# A nanobody against a Cyprinodon variegatus oxidoreductase domain

Target sequence: MVGPGTGVAPFRSALQERVSEGRTANVLFFGCRSESKDFYFRSEWEDMTKAGNLRLFTAFSRDQEEKVYVQHRVKEAAPLLWDLITNRKACFYIAGNAKQMPAAVCDALKETFQQEGGVSAEEAEQMLVAMEKKGRLQSETWS

Starting nanobody: QVQLQESGGGLVQPGGSLRLSCAASGTTVSENIMGWYRQAPGKERELVASIDYDGFKVYAESVEGRFTISRDNVKNTLYLQMNSLKPEDTAMYYCRDYSDNSWGQGTQVTVSS

Folding the sequences together gives this model.
Amino acid sequence: MVGPGTGVAPFRSALQERVSEGRTANVLFFGCRSESKDFYFRSEWEDMTKAGNLRLFTAFSRDQEEKVYVQHRVKEAAPLLWDLITNRKACFYIAGNAKQMPAAVCDALKETFQQEGGVSAEEAEQMLVAMEKKGRLQSETWS
Amino acid sequence: QVQLQESGGGLVQPGGSLRLSCAASGTTVSENIMGWYRQAPGKERELVASIDYDGFKVYAESVEGRFTISRDNVKNTLYLQMNSLKPEDTAMYYCRDYSDNSWGQGTQVTVSS
């Protein structure tokens, strides 16, 4: 059986495990070219969001430019994301078939660190690297 | 209310060592991202070292190999071990709690013969 979104299935499993352990600080960025065809596990993500266990950010390339859209969404949520990162040990997941999505999210997060944390661009990069090395920021994209 | 109190600064000869301490209350050092910064006269405050809640450490290039950041969860205290001190390490050293954007009052380190 070929599972939908084979690149995102490990994230689904990781999120289910975290939620079962009572860990609610989870963020998912899902970028895809077609909402109707490529937004794998949509109802599960929406259920987790409604339960307060997930913050979901979506970008669909047919709707608008992914980079600009992600920047706007992250800017609106910057204080929340800073709190999730520094206070709540949040895990961030970037998924989908939008290959520019990981770079766009990372750029927007570094801007959040500079804005909310008052840190230099170099320190923002180091914070992002720490998240990646410790597994708190992971990406899985497919074509 | 987060309160951070640095101590351990002083006057030391080049090549010497100091250990800075930051006693914290209103925050849990092991559960947050914590850092040491320094500010020399006429310069901007700069990162010296940080440690996150997973134990990942970052050092400024200028201090790597000479300084060690650590913490004591029982005493709720952040440390900076400074070895092989140089005159350019002279600065006011500050402890920071990233989550609350809180800073201590600072402790002066002066490296001079």

The target was an oxidoreductase FAD/NAD(P)-binding domain-containing protein from Cyprinodon variegatus. Its site combined helical residues, including Trp82, Thr86, Glu123 and Lys134, with loop residues such as Lys89 and Arg136. All structures and binding effects described here were predicted, not measured.

Each variant was built on the best design so far, the working design, and compared with it. Every replacement was in the nanobody, and numbering ran sequentially along each chain.

## Histidine in place of Asn101

We begin in CDR3, where histidine in place of Asn101 was predicted to impair binding severely. The asparagine had hydrogen-bonded to the backbone of the target's Glu116. With histidine, no reliable complex emerged, perhaps because a rigid ring could not reproduce the small amide's geometry.

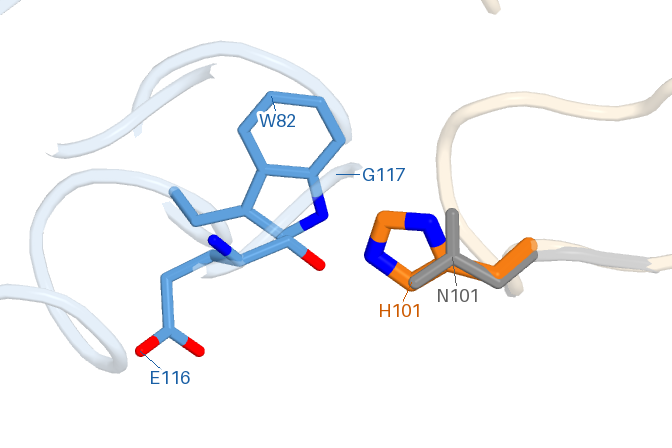
Histidine in place of Asn101, overlaid on the earlier pose near the target's Glu116, with the old side chain gray, the new one orange and target residues blue. In every panel, a dashed line is a polar contact in that particular model; some don't hold up in repeat predictions, and the text doesn't count them.

## Arginine, tyrosine and alanine at 31, 56 and 98

A variant with arginine in place of Glu31, tyrosine in place of Phe56 and alanine in place of Tyr98 underperformed badly in silico. The original residues had, respectively, formed a salt bridge with the target's Lys89, packed against its Ala130 and Lys133, and contacted its Trp82 and Glu123. No dependable pose remained. Charge reversal and the loss of a large ring were both plausible causes.

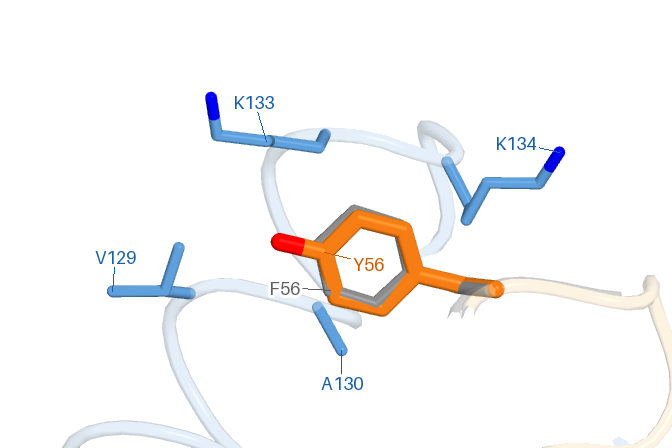
Tyrosine in place of Phe56, overlaid on the earlier pose beside the target's Ala130 and Lys133.

## Phenylalanine, serine and glycine at 53, 96 and 99

Predicted binding was greatly reduced with phenylalanine in place of Tyr53, serine in place of Arg96 and glycine in place of Ser99. All three originals had made hydrogen bonds: Tyr53 to the target's Ile85 backbone and Arg136, Arg96 to its Gly117 backbone, and Ser99 to its Asn87. The pose became uncertain, and no single replacement could be blamed.

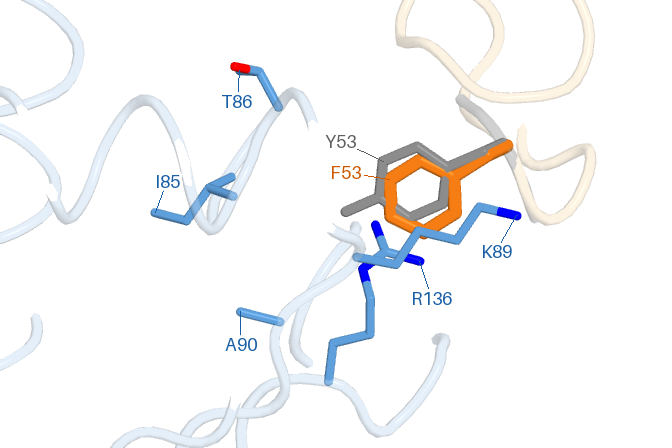
Phenylalanine in place of Tyr53, overlaid on the earlier pose near the target's Ile85, Lys89 and Arg136.

## Leucine in place of Asn101

Leucine in place of Asn101 gave a far poorer predicted binder, with no convincing pose. Leucine resembles asparagine in shape, but its side chain cannot hydrogen-bond to the target's Glu116 backbone. Taken with histidine, this suggested that the position needed both compactness and polarity.

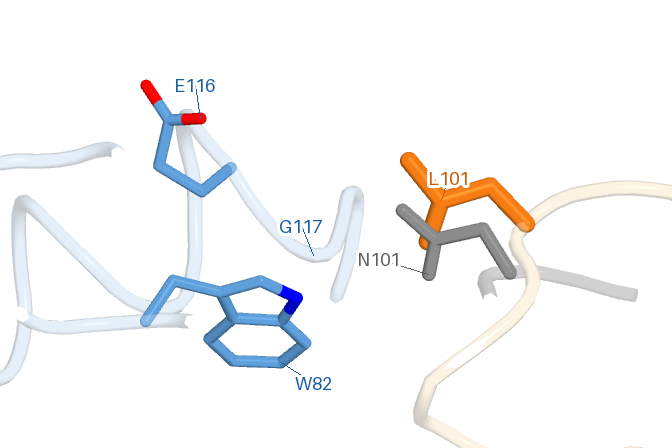
Leucine in place of Asn101, overlaid on the earlier pose near the target's Trp82 and Glu116.

## Glycine in place of Ser99

On its own, glycine in place of Ser99 was predicted to improve binding. Serine had rested against the target's Thr86 and hydrogen-bonded to its Asn87, whereas glycine only grazed these and Trp82. Next door, however, the nanobody's Tyr98 gained a backbone hydrogen bond to the target's Trp82. Removing the side chain may have let CDR3 settle more favorably. Gly99 entered the working design.

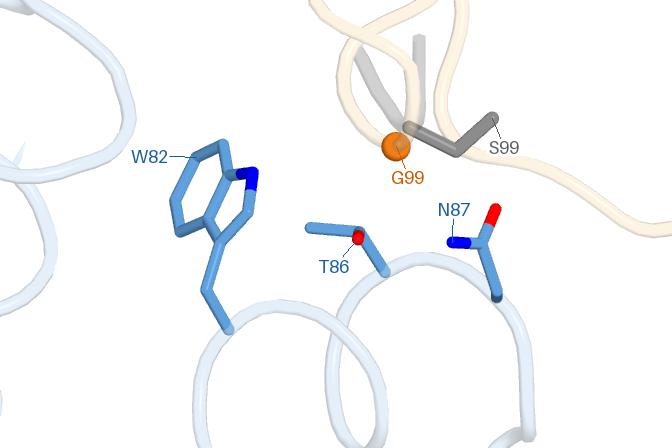
Glycine in place of Ser99, beside the target's Trp82, Thr86 and Asn87.

## Threonine in place of Gly99

Threonine in place of Gly99 was predicted to be strongly deleterious. Glycine had sat lightly against the target's Trp82, Thr86 and Asn87, and threonine could not be modelled there with confidence. Since serine had been accommodated, the extra branching methyl group probably crowded the helix or strained the loop.

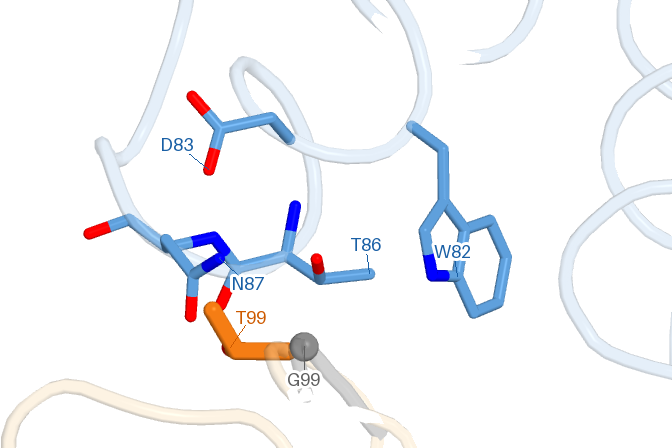
Threonine in place of Gly99, overlaid on the earlier pose near the target's Trp82, Thr86 and Asn87.

## Arginine in place of Gly99

With arginine in place of Gly99, predicted binding was sharply reduced. Glycine's glancing contact with the target's helix gave way to an unresolved pose. A long, charged side chain apparently fitted no better than a short, branched one, which pointed to a shortage of room.

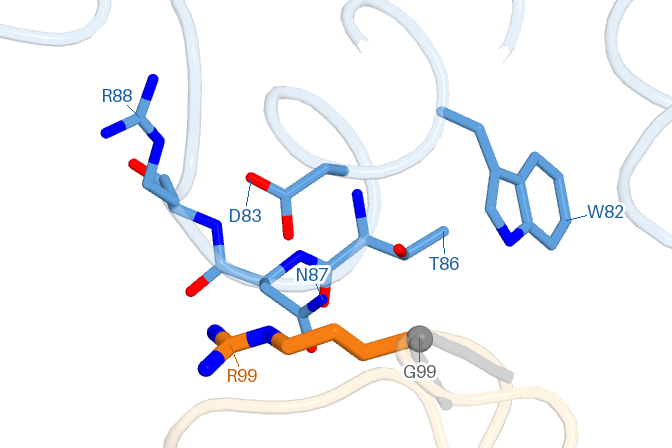
Arginine in place of Gly99, overlaid on the earlier pose near the target's Asp83, Thr86 and Asn87.

## Phenylalanine, lysine and glutamate at 31, 53 and 96

Combining phenylalanine in place of Glu31, lysine in place of Tyr53 and glutamate in place of Arg96 made a much poorer predicted binder, without a trustworthy pose. The variant removed the acid paired with the target's Lys89, put a positive charge near its Lys89 and Arg136, and removed the hydrogen-bond donor to its Gly117 backbone. Any of these could have contributed.

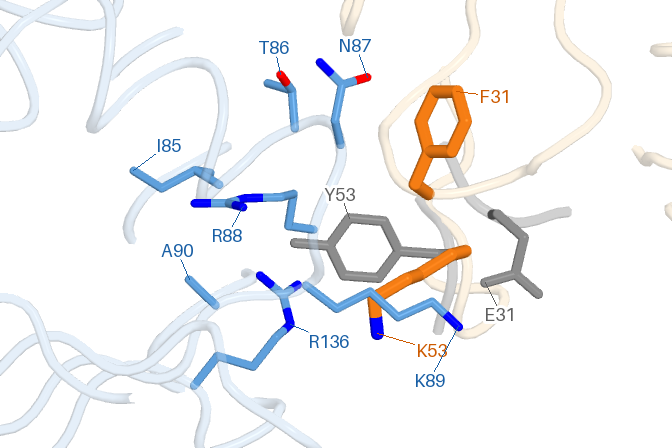
Lysine in place of Tyr53 and phenylalanine in place of Glu31, overlaid on the earlier pose near the target's Lys89 and Arg136.

## Glycine in place of Glu31

Glycine in place of Glu31 underperformed by a wide margin in silico. This CDR1 glutamate had both packed against the target's Lys89 and formed a salt bridge with it, while glycine scarcely reached the lysine. With just one replacement involved, we could infer that this pairing mattered, although added loop flexibility might also have hurt.

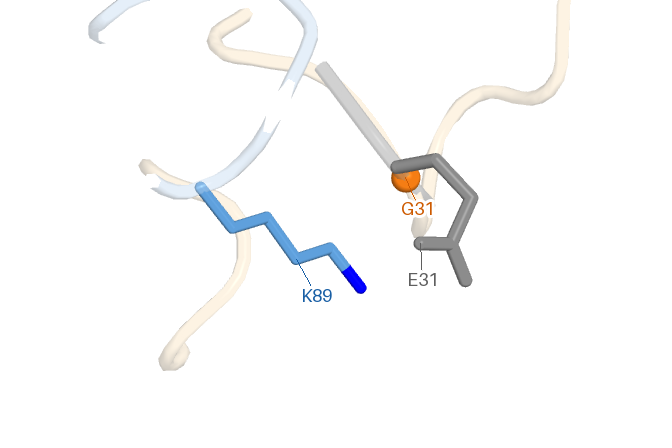
Glycine in place of Glu31, opposite the target's Lys89.

## Arginine, alanine and glycine at 33, 99 and 101

Arginine in place of Ile33, alanine in place of Gly99 and glycine in place of Asn101 were together predicted to impair binding heavily. No credible pose was found. Ile33 had packed against the target's Thr86, Gly99 had skimmed the same helix, and Asn101 had bonded to the target's Glu116 backbone. Earlier variants made losing Asn101 a suspect, but its share remained unknown.

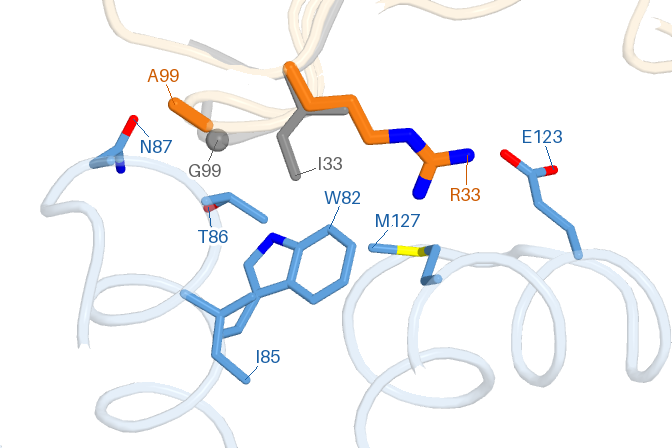
Arginine in place of Ile33 and alanine in place of Gly99, overlaid on the earlier pose near the target's Thr86 and Met127.

## Glutamate in place of Tyr53

In CDR2, glutamate in place of Tyr53 was predicted to be highly deleterious. Tyrosine had packed against the target's Ile85, Lys89 and Arg136, with hydrogen bonds to the Ile85 backbone and Arg136. Glutamate still touched Lys89 and formed a salt bridge with Arg136, but lost Ile85.

The target's Lys134 gained salt bridges to the nanobody's Asp52 and Asp54, while losing Asp54's backbone hydrogen bond and Phe56's packing. Extra charge pairs apparently could not make up for the ring.

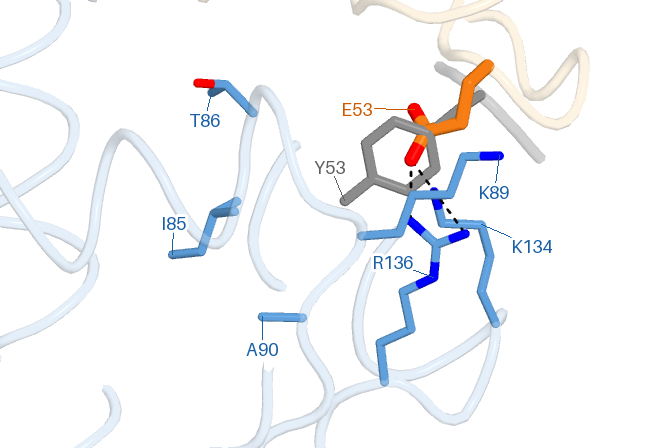
Glutamate in place of Tyr53, among the target's Ile85, Lys89, Lys134 and Arg136.

## Tryptophan in place of Tyr53

Tryptophan in place of Tyr53 left predicted binding essentially unchanged. It packed against the target's Lys89 but gave up tyrosine's other contacts. The nanobody's Asp52 gained packing and a salt bridge with the target's Lys134, Asp54 lost its backbone hydrogen bond there, and packing against the target's Glu123 shifted from Tyr98 to Tyr37. A broad aromatic face seemed to matter more than tyrosine's hydrogen bonds. The working design kept Tyr53.

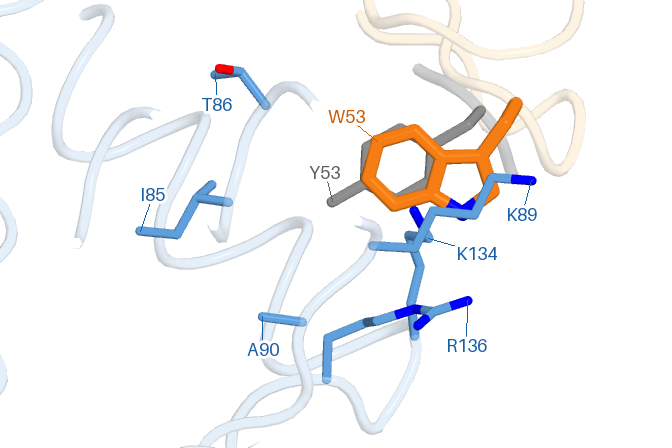
Tryptophan in place of Tyr53, near the target's Ile85, Lys89 and Arg136.

## Methionine in place of Tyr53

Predicted binding was drastically reduced by methionine in place of Tyr53, and the pose was no longer well defined. Hydrophobicity alone thus seemed insufficient. A flexible chain lacks the flat ring that can lie against positively charged side chains such as the target's Lys89 and Arg136.

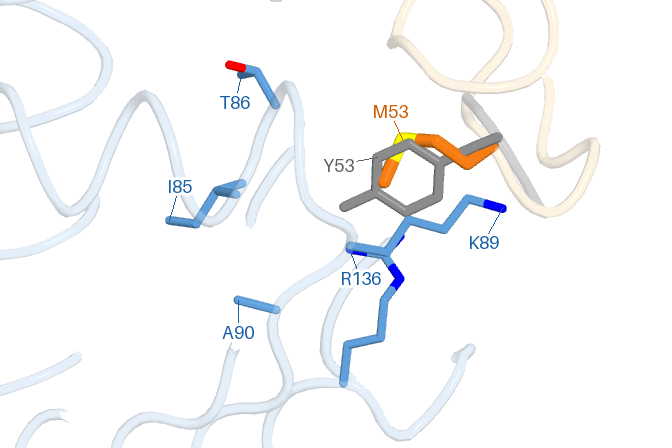
Methionine in place of Tyr53, overlaid on the earlier pose near the target's Lys89 and Arg136.

## Asparagine in place of Asp54

Asparagine in place of Asp54 produced a far poorer predicted binder that could not be placed reliably. This CDR2 aspartate had formed a salt bridge with the target's Arg136, along with packing and a backbone hydrogen bond to its Lys134. Asparagine is nearly the same size but neutral, so the missing charge was the likeliest explanation.

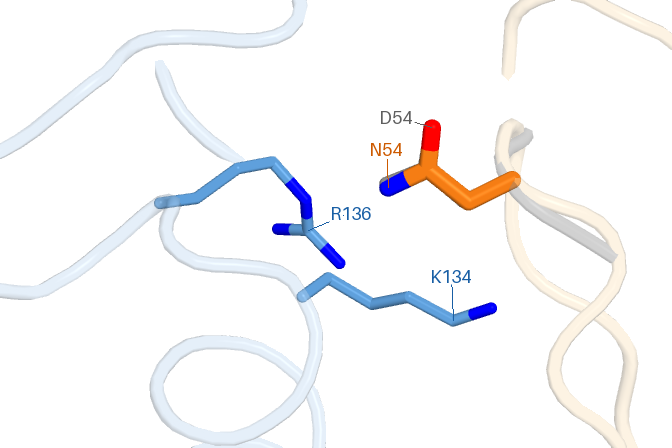
Asparagine in place of Asp54, overlaid on the earlier pose beside the target's Lys134 and Arg136.

## Tryptophan at 33 and 53, and isoleucine at 58

The variant with tryptophan in place of Ile33, tryptophan in place of Tyr53 and isoleucine in place of Val58 outperformed the working design in silico. Ile33 had packed only against the target's Thr86. Trp33 also reached its Ile85, Met127 and Ala130, and a backbone-to-backbone hydrogen bond formed with Thr86. Ile58 kept valine's contact with the target's Gln126 and added Met127.

Trp53 lay against the target's Lys89 and Arg136 without tyrosine's hydrogen bonds, and the nanobody's Tyr98 traded packing against the target's Glu123 for Thr86. Broader hydrophobic coverage plausibly explained the gain. Trp53 alone had been neutral, and neither of the others was tested singly. All three joined the working design.

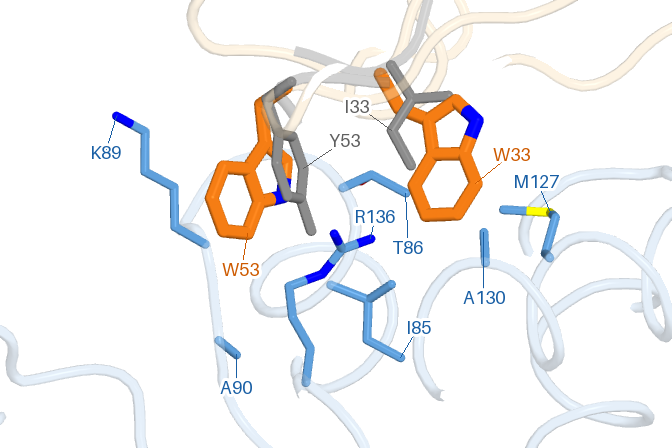
Tryptophan in place of both Tyr53 and Ile33, near the target's Ile85, Thr86, Lys89, Met127 and Arg136.

## Threonine in place of Asp97

Threonine in place of Asp97 was predicted to be neutral. This CDR3 aspartate had only brushed the target's Asn87, and threonine made no lasting contact, though the nanobody's Tyr98 regained packing against the target's Glu123. The position appeared peripheral, and Asp97 stayed.

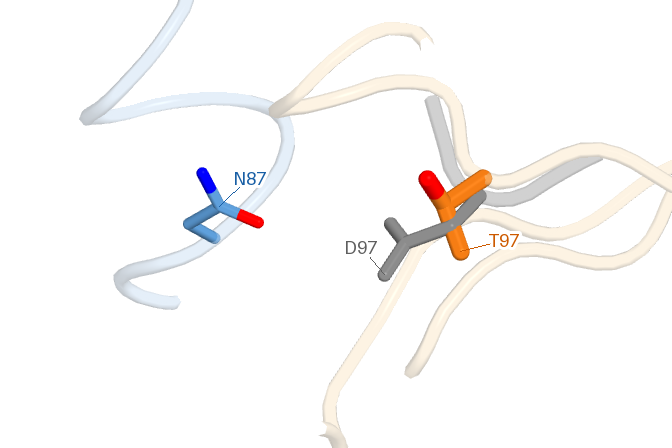
Threonine in place of Asp97, near the target's Asn87.

## Aspartate in place of Glu31

With aspartate in place of Glu31, predicted binding was about the same. The shorter acid preserved both the packing and the salt bridge with the target's Lys89. Set beside glycine, this suggested that keeping the charge pair mattered more than exact length. Glu31 was retained.

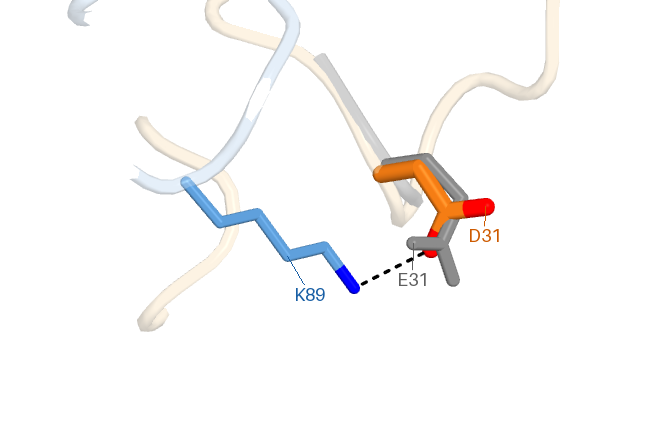
Aspartate in place of Glu31, opposite the target's Lys89.

## Leucine in place of Phe56

Leucine in place of Phe56, in CDR2, underperformed in silico. It packed against the same target residues, Ala130, Lys133 and Lys134, but the nanobody's Asp54 lost its backbone hydrogen bond to Lys134. The larger ring may have supported the loop better, although the contacts explained this only partly. Phe56 remained.

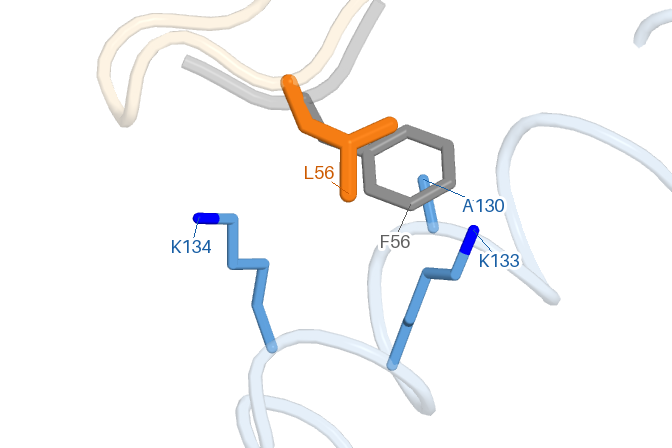
Leucine in place of Phe56, against the target's Ala130, Lys133 and Lys134.

## The design and its target

The best design overall carried Trp33, Trp53, Ile58 and Gly99. It was a far better predicted binder than the starting nanobody, with a confidently modelled interface.

Final nanobody: QVQLQESGGGLVQPGGSLRLSCAASGTTVSENWMGWYRQAPGKERELVASIDWDGFKIYAESVEGRFTISRDNVKNTLYLQMNSLKPEDTAMYYCRDYGDNSWGQGTQVTVSS

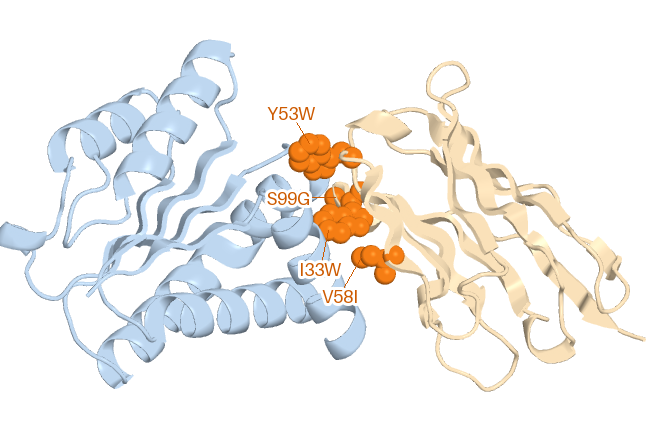
The whole final complex, with the target pale blue, the nanobody pale orange and side chains that differ from the start as orange spheres.

So what did this target want? Along its basic patch of Lys89, Lys134 and Arg136, the predictions favored an acid at nanobody position 31, aspartate at 54, tyrosine or tryptophan at 53, and phenylalanine over leucine at 56. Across its Ile85, Thr86, Met127 and Ala130, they favored broad hydrophobic packing, supplied by Trp33 and Ile58 as part of a combined change.

In CDR3, they favored glycine at 99 and asparagine at 101. The nanobody's Arg96 and Tyr98 also held hydrogen bonds in the final model but were never replaced alone, while its Tyr37, Leu47 and Asp52 made contacts that went untested. The predictions argued against removing the charge at 31 or 54, giving up the ring at 53 or 56, adding branching or bulk at 99, and losing the small amide at 101.